# Fitting an antibody to the strand edge of a ferredoxin domain

A phenylalanine marks the middle of this site, on a β-strand whose backbone is available for pairing. The target is a bacterial 2Fe-2S ferredoxin-type domain-containing protein, and the binder is an antibody Fv. All structures and binding changes here come from a computer model that evaluates predicted interfaces, not from experiment.

Target sequence: MPIVTLMPSGRFIEVPSGTLLFDAACRAGLPVASSCSAEAVCGKCVMKIQSGMEKLSAPTEHEKRLLLRDKREASERISCMVRLYGDCTVSTSYW

Starting Fv: VH: EVQLVQSGAEVKKPGESLKISCRGSGYSFRNPVLGWVRQMPGKGLEWMGIINPSDSDTRYSPSFQGQVTISADKSINTAYLQWSSLKASDTAMYYCARGIGIRMDEDEGTEYWGQGTLVTVSS VL: DIQMTQSPSSLSASVGDRVTITCRASQSIGNSLNWYQQKPGKTPKLLIYAANKLLSGVPSRFSGSGSGTDFTLTISSLQPEDFATYYCQQDYPDGKYSFGQGTKVEIK

The two are predicted to dock like this:
């Protein structure tokens, strides 16, 4: 099972392969609950991938467009569009 | 089984340097965040800082920023706490602890603490 | 810095009593609040994480509540093994953790 480490809180969560990064963060008790239900089109749930980017689902064209529109860095992903297939470490400035 | 094993007790004089260690072991101990906690004699618990050994991302509590150095060696899953010049007020028990872990499919939490390292600084 | 203020600093209680300990944060921390138990000479033990989630193996007489700035640990019926010092600790996502001062629960 992939392990997601959440910085800087230092919490980690073991999740089934294919779990959404957004759902993992919510289950770890981080303050994304208001976005848990349906914000897939807004791009507000951006997280920085500190390590393990290669273990994540490849961005769809939709995700790429949102990241480009909002001028996000190469290390950033929209957590509600990202599936987990291996260990990673994530953070966000928004928390 | 996951274990955090700390280095042994230390007796030091003011002005001496010191580096104490916390080594994690066990097969499920991937990407662990390790933290340091001070407890002065008869006093409460104080968070000092945390480190992710995999990339050395380190965060200090404001009270300890610039007072100690936290470092890690990811190849042996070990975190360190270091003083360049000890003071008598550094006399305390020092614990390491792993970040809180959760298993999504069981909705269960886990946590692990080291046994503590007693540091005594006296002239 | 986020300051955590526990109340009371100590209390005396009898076996079977309901015990309530409060913790107040100097700013909103959402549900990023943990409760620890420590007995003399022992390492701290996590009881509750995320304000109200009981750690596996912790007795159901322990419960946590609150969000934002005001949090409560409750022991519904105090047992002999519950005489200890209890700490709240915030782990707000900025990584600058802090503990409350502690609450010592003593036998009456």
């Amino acid at each position: 099972m992939p392990i997601v480490t959440l910085m800087p809180s230092g919490r980690f969560i073991e999740v089934p392969s294919g779990t959404l990064l957004f759902d993992a963060a919510c289950r770890a008790g981080l303050p994304v609950a208001s976005s848990c239900s349906a914000e897939a089109v807004c791009g507000k749930c951006v997280m920085k991938i500190q390590s393990g980017m290669e273990k994540l689902s490849a961005p769809t064209e939709h995700e790429k467009r949102l990241l480009l529109r909002d001028k996000r860095e190469a290390s950033e992903r929209i957590s509600c569009m990202v599936r987990l297939y291996g260990d990673c470490t994530v953070s966000t400035s928004y928390w | 089984e996951v274990q955090l094993v700390q280095s042994g007790a230390e007796v030091k004089k003011p002005g001496e340097s010191l580096k104490i260690s916390c080594r994690g072991s066990g097969y499920s101990f991937r990407n662990p965040v390790l933290g340091w906690v001070r407890q002065m004699p008869g006093k409460g618990l104080e968070w000092m800082g945390i480190i992710n050994p995999s990339d050395s991302d380190t965060r200090y509590s404001p009270s300890f920023q610039g007072q100690v150095t936290i470092s890690a060696d990811k190849s042996i899953n070990t975190a360190y706490l270091q003083w360049s010049s000890l003071k008598a007020s550094d006399t305390a028990m020092y614990y390491c602890a792993r970040g809180i872990g959760i298993r999504m499919d069981e909705d269960e939490g886990t946590e692990y603490w080291g046994q503590g390292t007693l540091v005594t600084v006296s002239s | 810095d986020i300051q955590m203020t526990q109340s009371p600093s100590s209390l005396s209680a009898s076996v079977g009593d309901r015990v309530t300990i409060t913790c107040r944060a100097s700013q909103s921390i959402g549900n990023s609040l943990n409760w620890y138990q420590q007995k003399p000479g022992k390492t701290p033990k996590l009881l509750i994480y995320a304000a109200n989630k009981l750690l596996s193996g912790v007795p159901s007489r322990f419960s946590g509540s609150g969000s934002g700035t005001d949090f409560t640990l409750t022991i519904s019926s105090l047992q002999p093994e519950d005489f200890a010092t209890y700490y709240c600790q915030q782990d707000y996502p900025d990584g600058k953790y802090s503990f409350g001062q502690g609450t010592k629960v003593e036998i009456k």

H: and L: mark the antibody's heavy and light chains, each numbered sequentially, and residues without a prefix belong to the target. At the start, CDR-H3 pairs with the backbone of that phenylalanine, F12, and of E14. CDR-H1 and CDR-H2 cover the surface around T5 and M7, while the light chain meets R11. Each trial edits the working design, the best one so far.

## Trial 1

H:V33I is predicted to destabilize the complex. The CDR-H1 valine rests against G10, and with isoleucine the model cannot place the antibody reliably. Glycine lets a partner come close to the backbone, so there may be no room for an extra carbon. The valine stays.

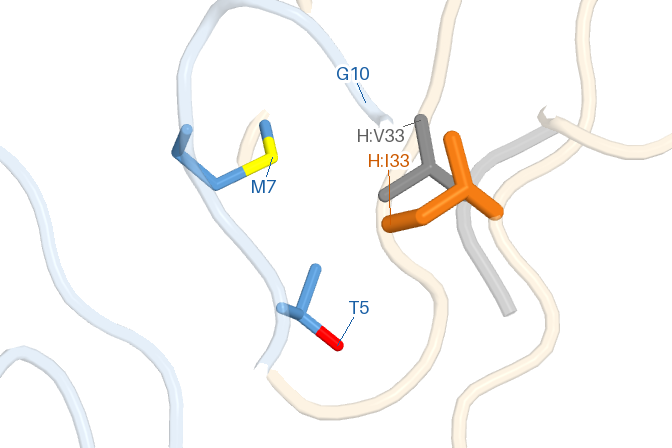
H:V33I near T5, M7 and G10, with the old side chain gray, the new one orange and target residues blue. Only one of the repeated predictions is pictured each time, with dashes for its possible hydrogen bonds; the text goes by what most predictions agree on, which may be fewer bonds.

## Trial 2

H:T110L ranks far worse and is dropped. This CDR-H3 threonine has no consistent contact with the target, yet the leucine variant has no dependable binding mode. The contacts do not explain this, though the threonine may help shape the loop.

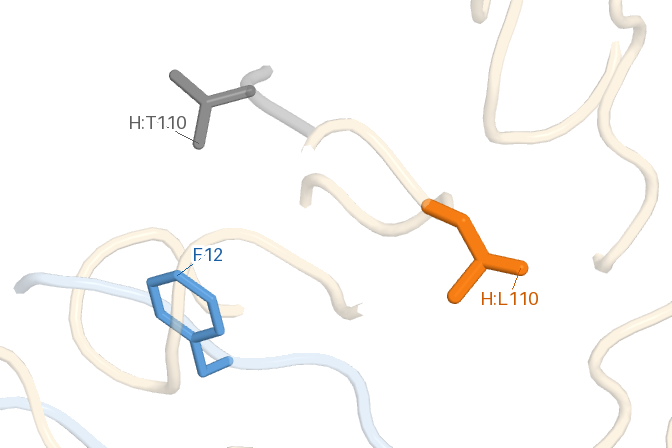
H:T110L near F12, overlaid on the earlier pose.

## Trial 3

H:D57P + H:I102S is predicted to be highly damaging. In CDR-H2, H:D57 touches M7 and hydrogen-bonds to Q50, which proline cannot do with its side chain. In CDR-H3, H:I102 pairs with the F12 and E14 backbone and lies against I13 and A28, a nonpolar patch that serine would cover poorly. The pose becomes uncertain, and either edit could be responsible. Neither is kept.

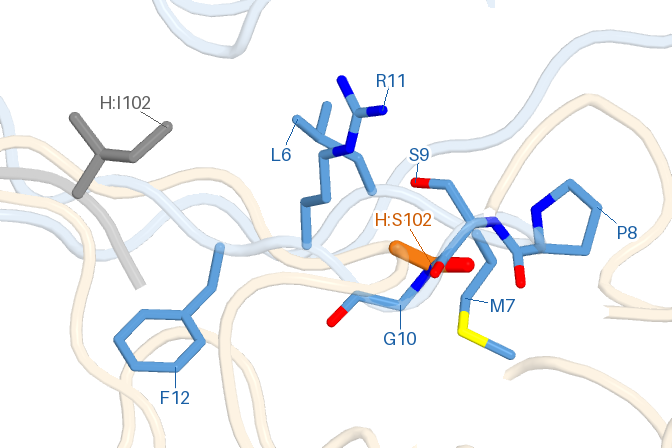
H:I102S beside the target stretch from L6 to F12, overlaid on the earlier pose.

## Trial 4

With H:R30G + H:D55L + H:G101A + L:D91R, predicted affinity falls steeply. The edits remove the groups forming the H:R30 salt bridge to D87 and the H:D55 hydrogen bond to Q50, and add a methyl near F12. They also turn L:D91, the acidic partner of R11, into a like charge. That reversal is a natural suspect, but without a trustworthy pose or separate variants it remains a guess. The set is discarded.

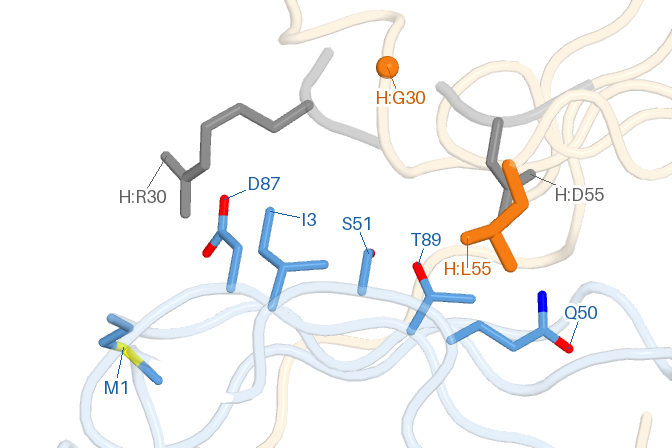
H:R30G and H:D55L near M1, I3, Q50 and D87, overlaid on the earlier pose.

## Trial 5

H:G101F + L:K53R is predicted to stabilize the complex. Where glycine only grazes F12, phenylalanine lies against both F12 and E14, plausibly covering surface that was left open. The CDR-L2 arginine sits near the like-charged R27, which is no obvious help. The new ring is the likelier source of the gain, though it is not tested alone. Both edits enter the working design.

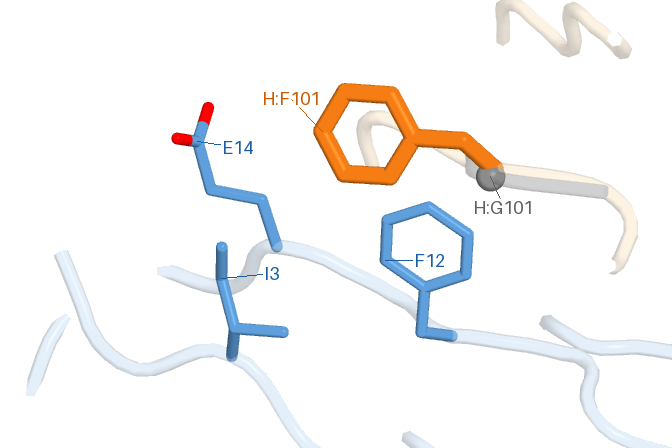
H:G101F with I3, F12 and E14.

## Trial 6

The predicted effect of H:D55L + H:F101V + H:I102D + L:S32V is strongly negative, and the set is rejected. Valine shrinks the side chain covering F12 and E14, and aspartate brings a charge to the I13 and A28 patch. H:D55 loses the group that bonds to Q50, while L:S32 has only glancing contacts to lose. No clear pose emerges, so the cost cannot be apportioned.

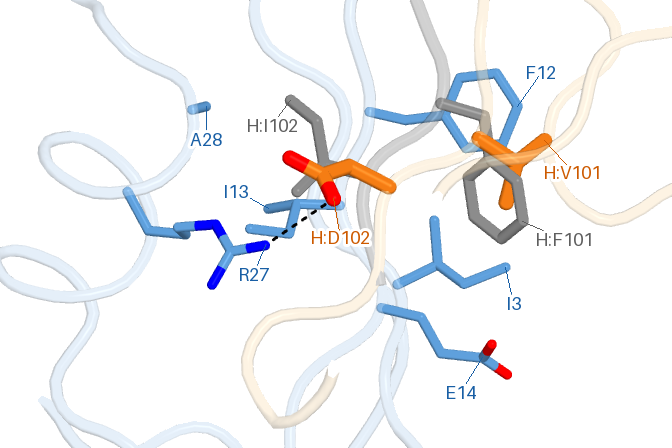
H:I102D and H:F101V near F12, I13, E14 and A28.

## Trial 7

H:R59S ranks worse. The long CDR-H2 arginine leans on P8, whereas serine makes no lasting contact, and the nearby H:D55 hydrogen bond to Q50 disappears too. Reach seems to matter here, and the arginine is retained.

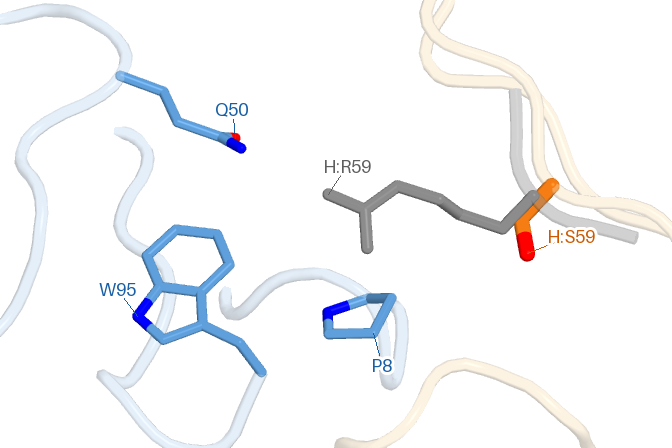
H:R59S with P8, Q50 and W95.

## Trial 8

L:Y97H is predicted to be advantageous and is carried forward. The CDR-L3 tyrosine touches P8 and S9 and hydrogen-bonds to the backbone of both. Histidine keeps the bond to P8 and the contact with S9. Elsewhere, H:I50 reaches P8, H:P32 reaches F12 and L:R53 bonds to the C26 backbone, while a few other contacts lapse. The smaller ring may let the whole Fv settle more comfortably.

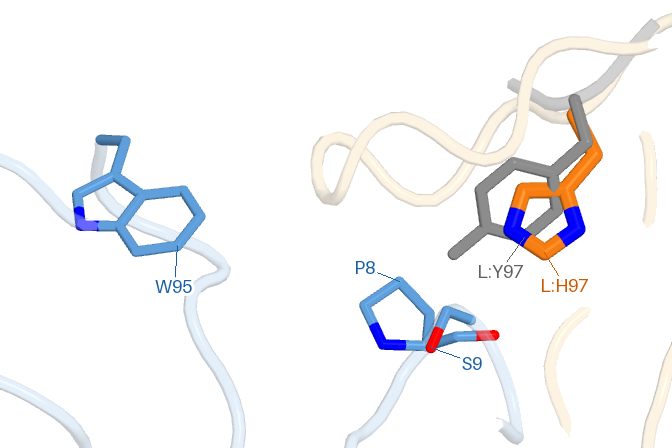
L:Y97H with P8, S9 and W95.

## Trial 9

H:I102V + H:R103N + H:D107Y + L:R53Q is predicted to destabilize the complex severely. Valine preserves the isoleucine's contacts, but asparagine loses the salt bridge to E14. Tyrosine trades a salt bridge with R27 for a hydrogen bond and packing, and glutamine gives up the bonds from L:R53 to the C26 and R27 backbone. Several polar links change at once, so no single loss can be blamed. The working design stands.

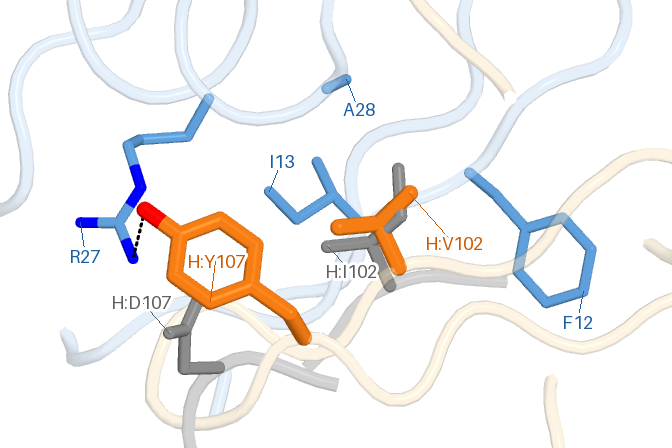
H:I102V and H:D107Y with F12, I13, R27 and A28.

## Trial 10

Predicted affinity falls with H:I100T + L:P93S, and neither is kept. Threonine maintains the backbone bond to F12 but makes the position more polar. In CDR-L3, proline touches P8, P31 and W95, whereas serine only brushes W95. The contacts gained in trial 8 also vanish, suggesting a shift in the fit.

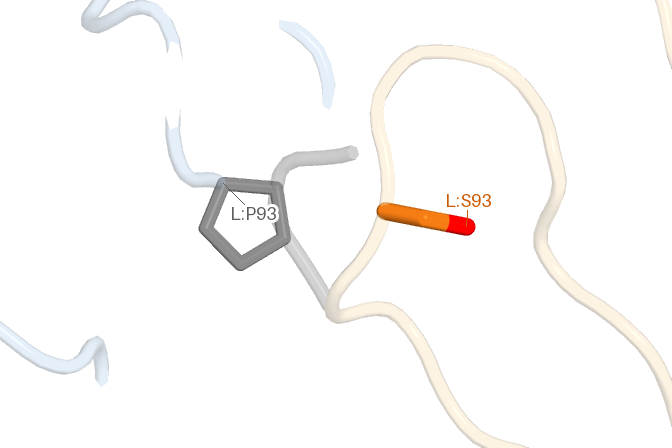
L:P93S, with the old binder overlaid on the new pose and no target residue near enough to draw.

## Trial 11

H:I100F ranks much worse and is set aside. The backbone bond to F12 survives and the ring adds contact with R11, but H:P32 leaves F12 and L:R53 loses its bond to C26. The bulk probably nudges the partners out of alignment, so an added contact need not be a gain.

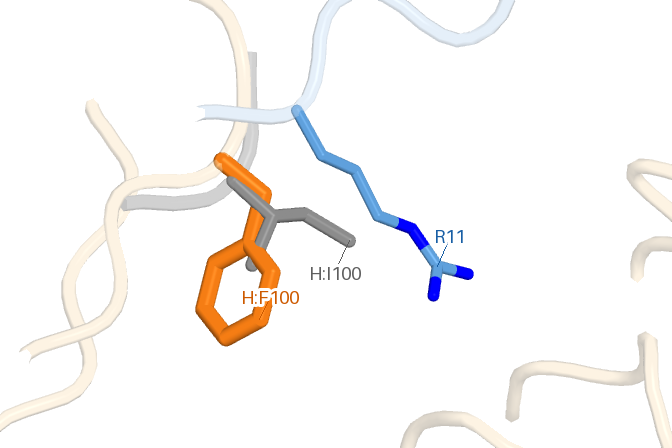
H:I100F beside R11.

## Trial 12

For H:R30K + H:P32G + H:V33P + L:S32E, predicted affinity rises. The CDR-H1 proline effectively moves along one place: H:G32 hardly reaches F12, but H:P33 nestles among T5, M7, G10 and F12, where valine met only G10. Its compact ring may fit where the isoleucine of trial 1 could not. Neither residue at H:30 makes steady contact.

In CDR-L1, L:E32 forms a salt bridge with R11 and lies against L30 and P31. H:N31 and H:N52 gain hydrogen bonds to T5 and T89, while H:D107 loses its bridge to R27. The credit belongs to the group, and all four edits join the working design.

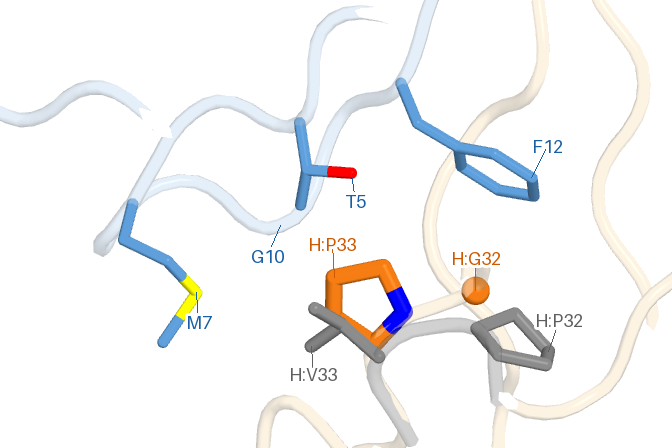
H:V33P and H:P32G with T5, M7, G10 and F12.

## Trial 13

H:D57F + H:R98W + H:M104Q + L:H97Y has a large negative predicted effect. Phenylalanine cannot replace the aspartate's bond to Q50, tryptophan adds bulk beside F12, and tyrosine undoes trial 8. Glutamine puts a polar amide where methionine stretches across V15, P16, T19, D23 and R27. Any of these could explain why the model finds no convincing pose, and none is adopted.

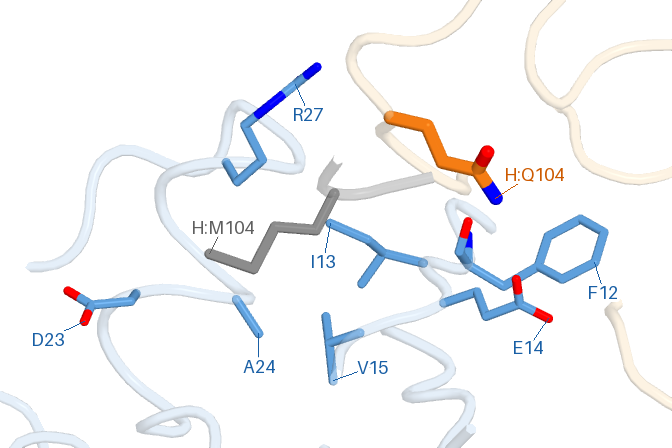
H:M104Q near E14, V15, D23 and R27, overlaid on the earlier pose.

## Trial 14

H:N31M + H:I100V is predicted to be tolerated, with no clear gain. Methionine loses the asparagine's contact with I3 and backbone bond to T5. Valine keeps the pairing with F12 and touches R11, and H:K30 finds a salt bridge to E14. Gains and losses may cancel, and the working design is unchanged.

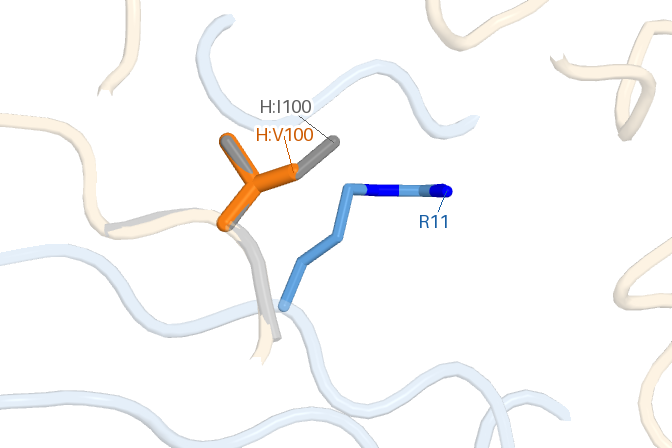
H:I100V next to R11.

## Trial 15

H:R103I + L:P93S ranks about level with the working design, which stays. Isoleucine gives up the salt bridge to E14, and the L:E32 bridge to R11 also drops out, at no evident cost. L:P93 is now only marginally in contact, so serine has little to lose.

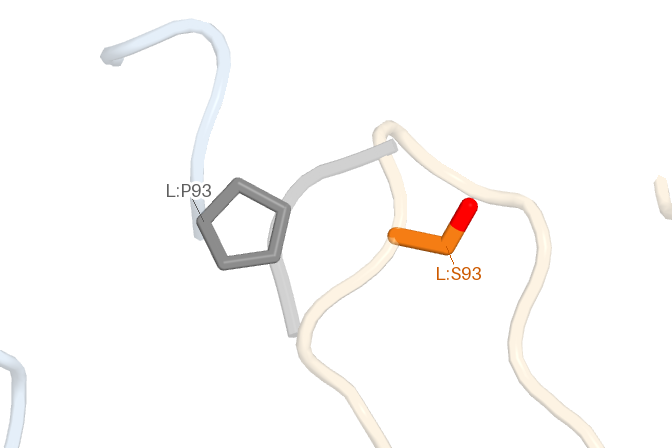
L:P93S, with the old binder overlaid on the new pose and no target residue in range.

## Trial 16

H:I100V alone leaves predicted affinity essentially unchanged and is not adopted. Valine again holds the F12 backbone bond and touches R11. A modest aliphatic side chain appears sufficient here, and the result suggests that H:N31M was also roughly neutral in trial 14.

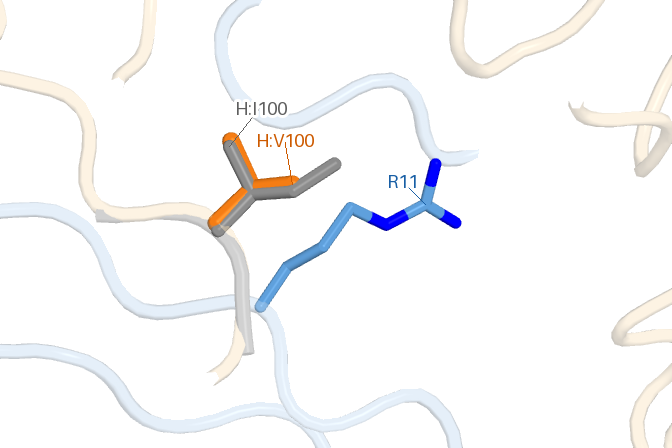
H:I100V with R11.

## Trial 17

The predicted effect of H:R103I on its own is neutral, so the arginine remains. Isoleucine only skims E14 and R27. The lost salt bridge evidently contributes little, perhaps because water competes for it, which makes it a less likely cause of the drop in trial 9.

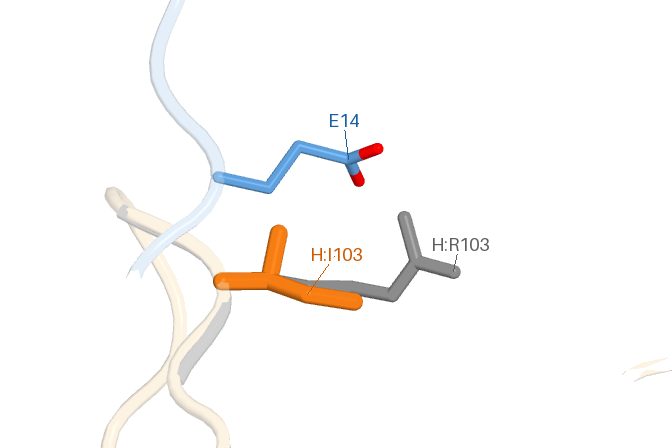
H:R103I beside E14.

## Trial 18

H:R103I + L:K96S is predicted to be tolerated but brings no advantage. Neither lysine nor serine at this CDR-L3 position engages the target consistently. The E14 bridge and the bond from L:H97 to P8 are lost, while H:D107 regains R27 and H:M104 regains I13. The edits are not kept.

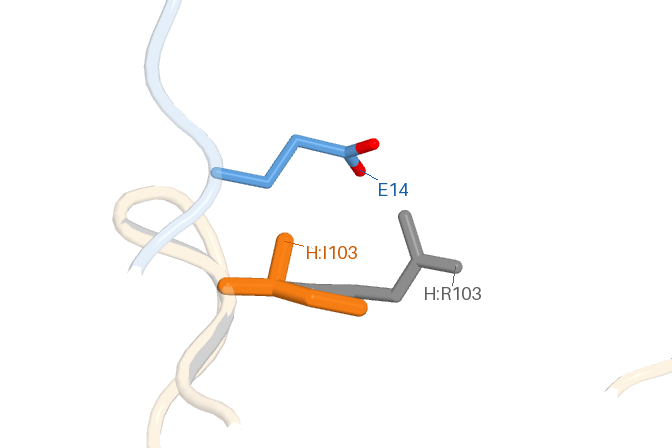
H:R103I near E14.

## The final design

The best design is that of trial 12, carrying H:R30K + H:P32G + H:V33P + H:G101F + L:S32E + L:K53R + L:Y97H. It ranks far better than the start, and its interface is predicted with confidence.

Final Fv: VH: EVQLVQSGAEVKKPGESLKISCRGSGYSFKNGPLGWVRQMPGKGLEWMGIINPSDSDTRYSPSFQGQVTISADKSINTAYLQWSSLKASDTAMYYCARGIFIRMDEDEGTEYWGQGTLVTVSS VL: DIQMTQSPSSLSASVGDRVTITCRASQSIGNELNWYQQKPGKTPKLLIYAANRLLSGVPSRFSGSGSGTDFTLTISSLQPEDFATYYCQQDYPDGKHSFGQGTKVEIK

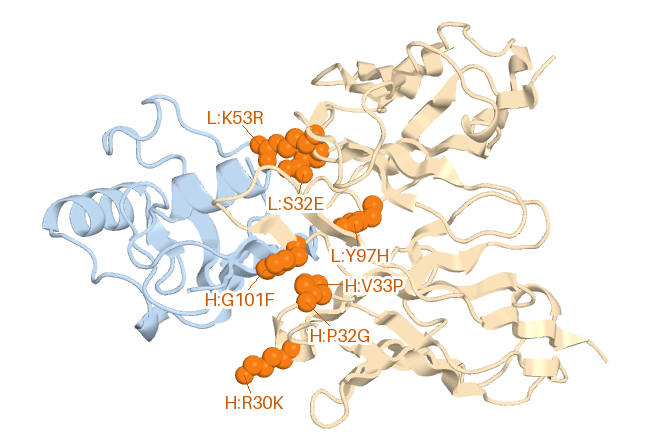
The final complex, with the target pale blue, the binder pale orange and side chains that differ from the start as orange spheres.

## What this target wants

The predictions favor a CDR-H3 that pairs with the F12 and E14 backbone and covers the neighboring surface. That means isoleucine or valine at H:100, phenylalanine at H:101, a nonpolar H:102 against I13 and A28, and methionine at H:104 reaching toward P16 and R27. Evidence for the last three comes only from combined edits.

Around this core, the favored design has a compact proline at H:33, a long arginine at H:59 against P8, and histidine rather than tyrosine at L:97. Acidic L:32 and L:91 face R11, H:D57 bonds to Q50, and L:R53 bonds to the C26 and R27 backbone, though none of these is tested alone. H:31, H:103 and L:96 look permissive.

The predictions argue against isoleucine at H:33, an aromatic ring at H:100, a short side chain at H:59 and leucine at H:110, even though H:110 makes no steady contact. More tentatively, they disfavor polar residues at H:102 and H:104 and a positive charge at L:91.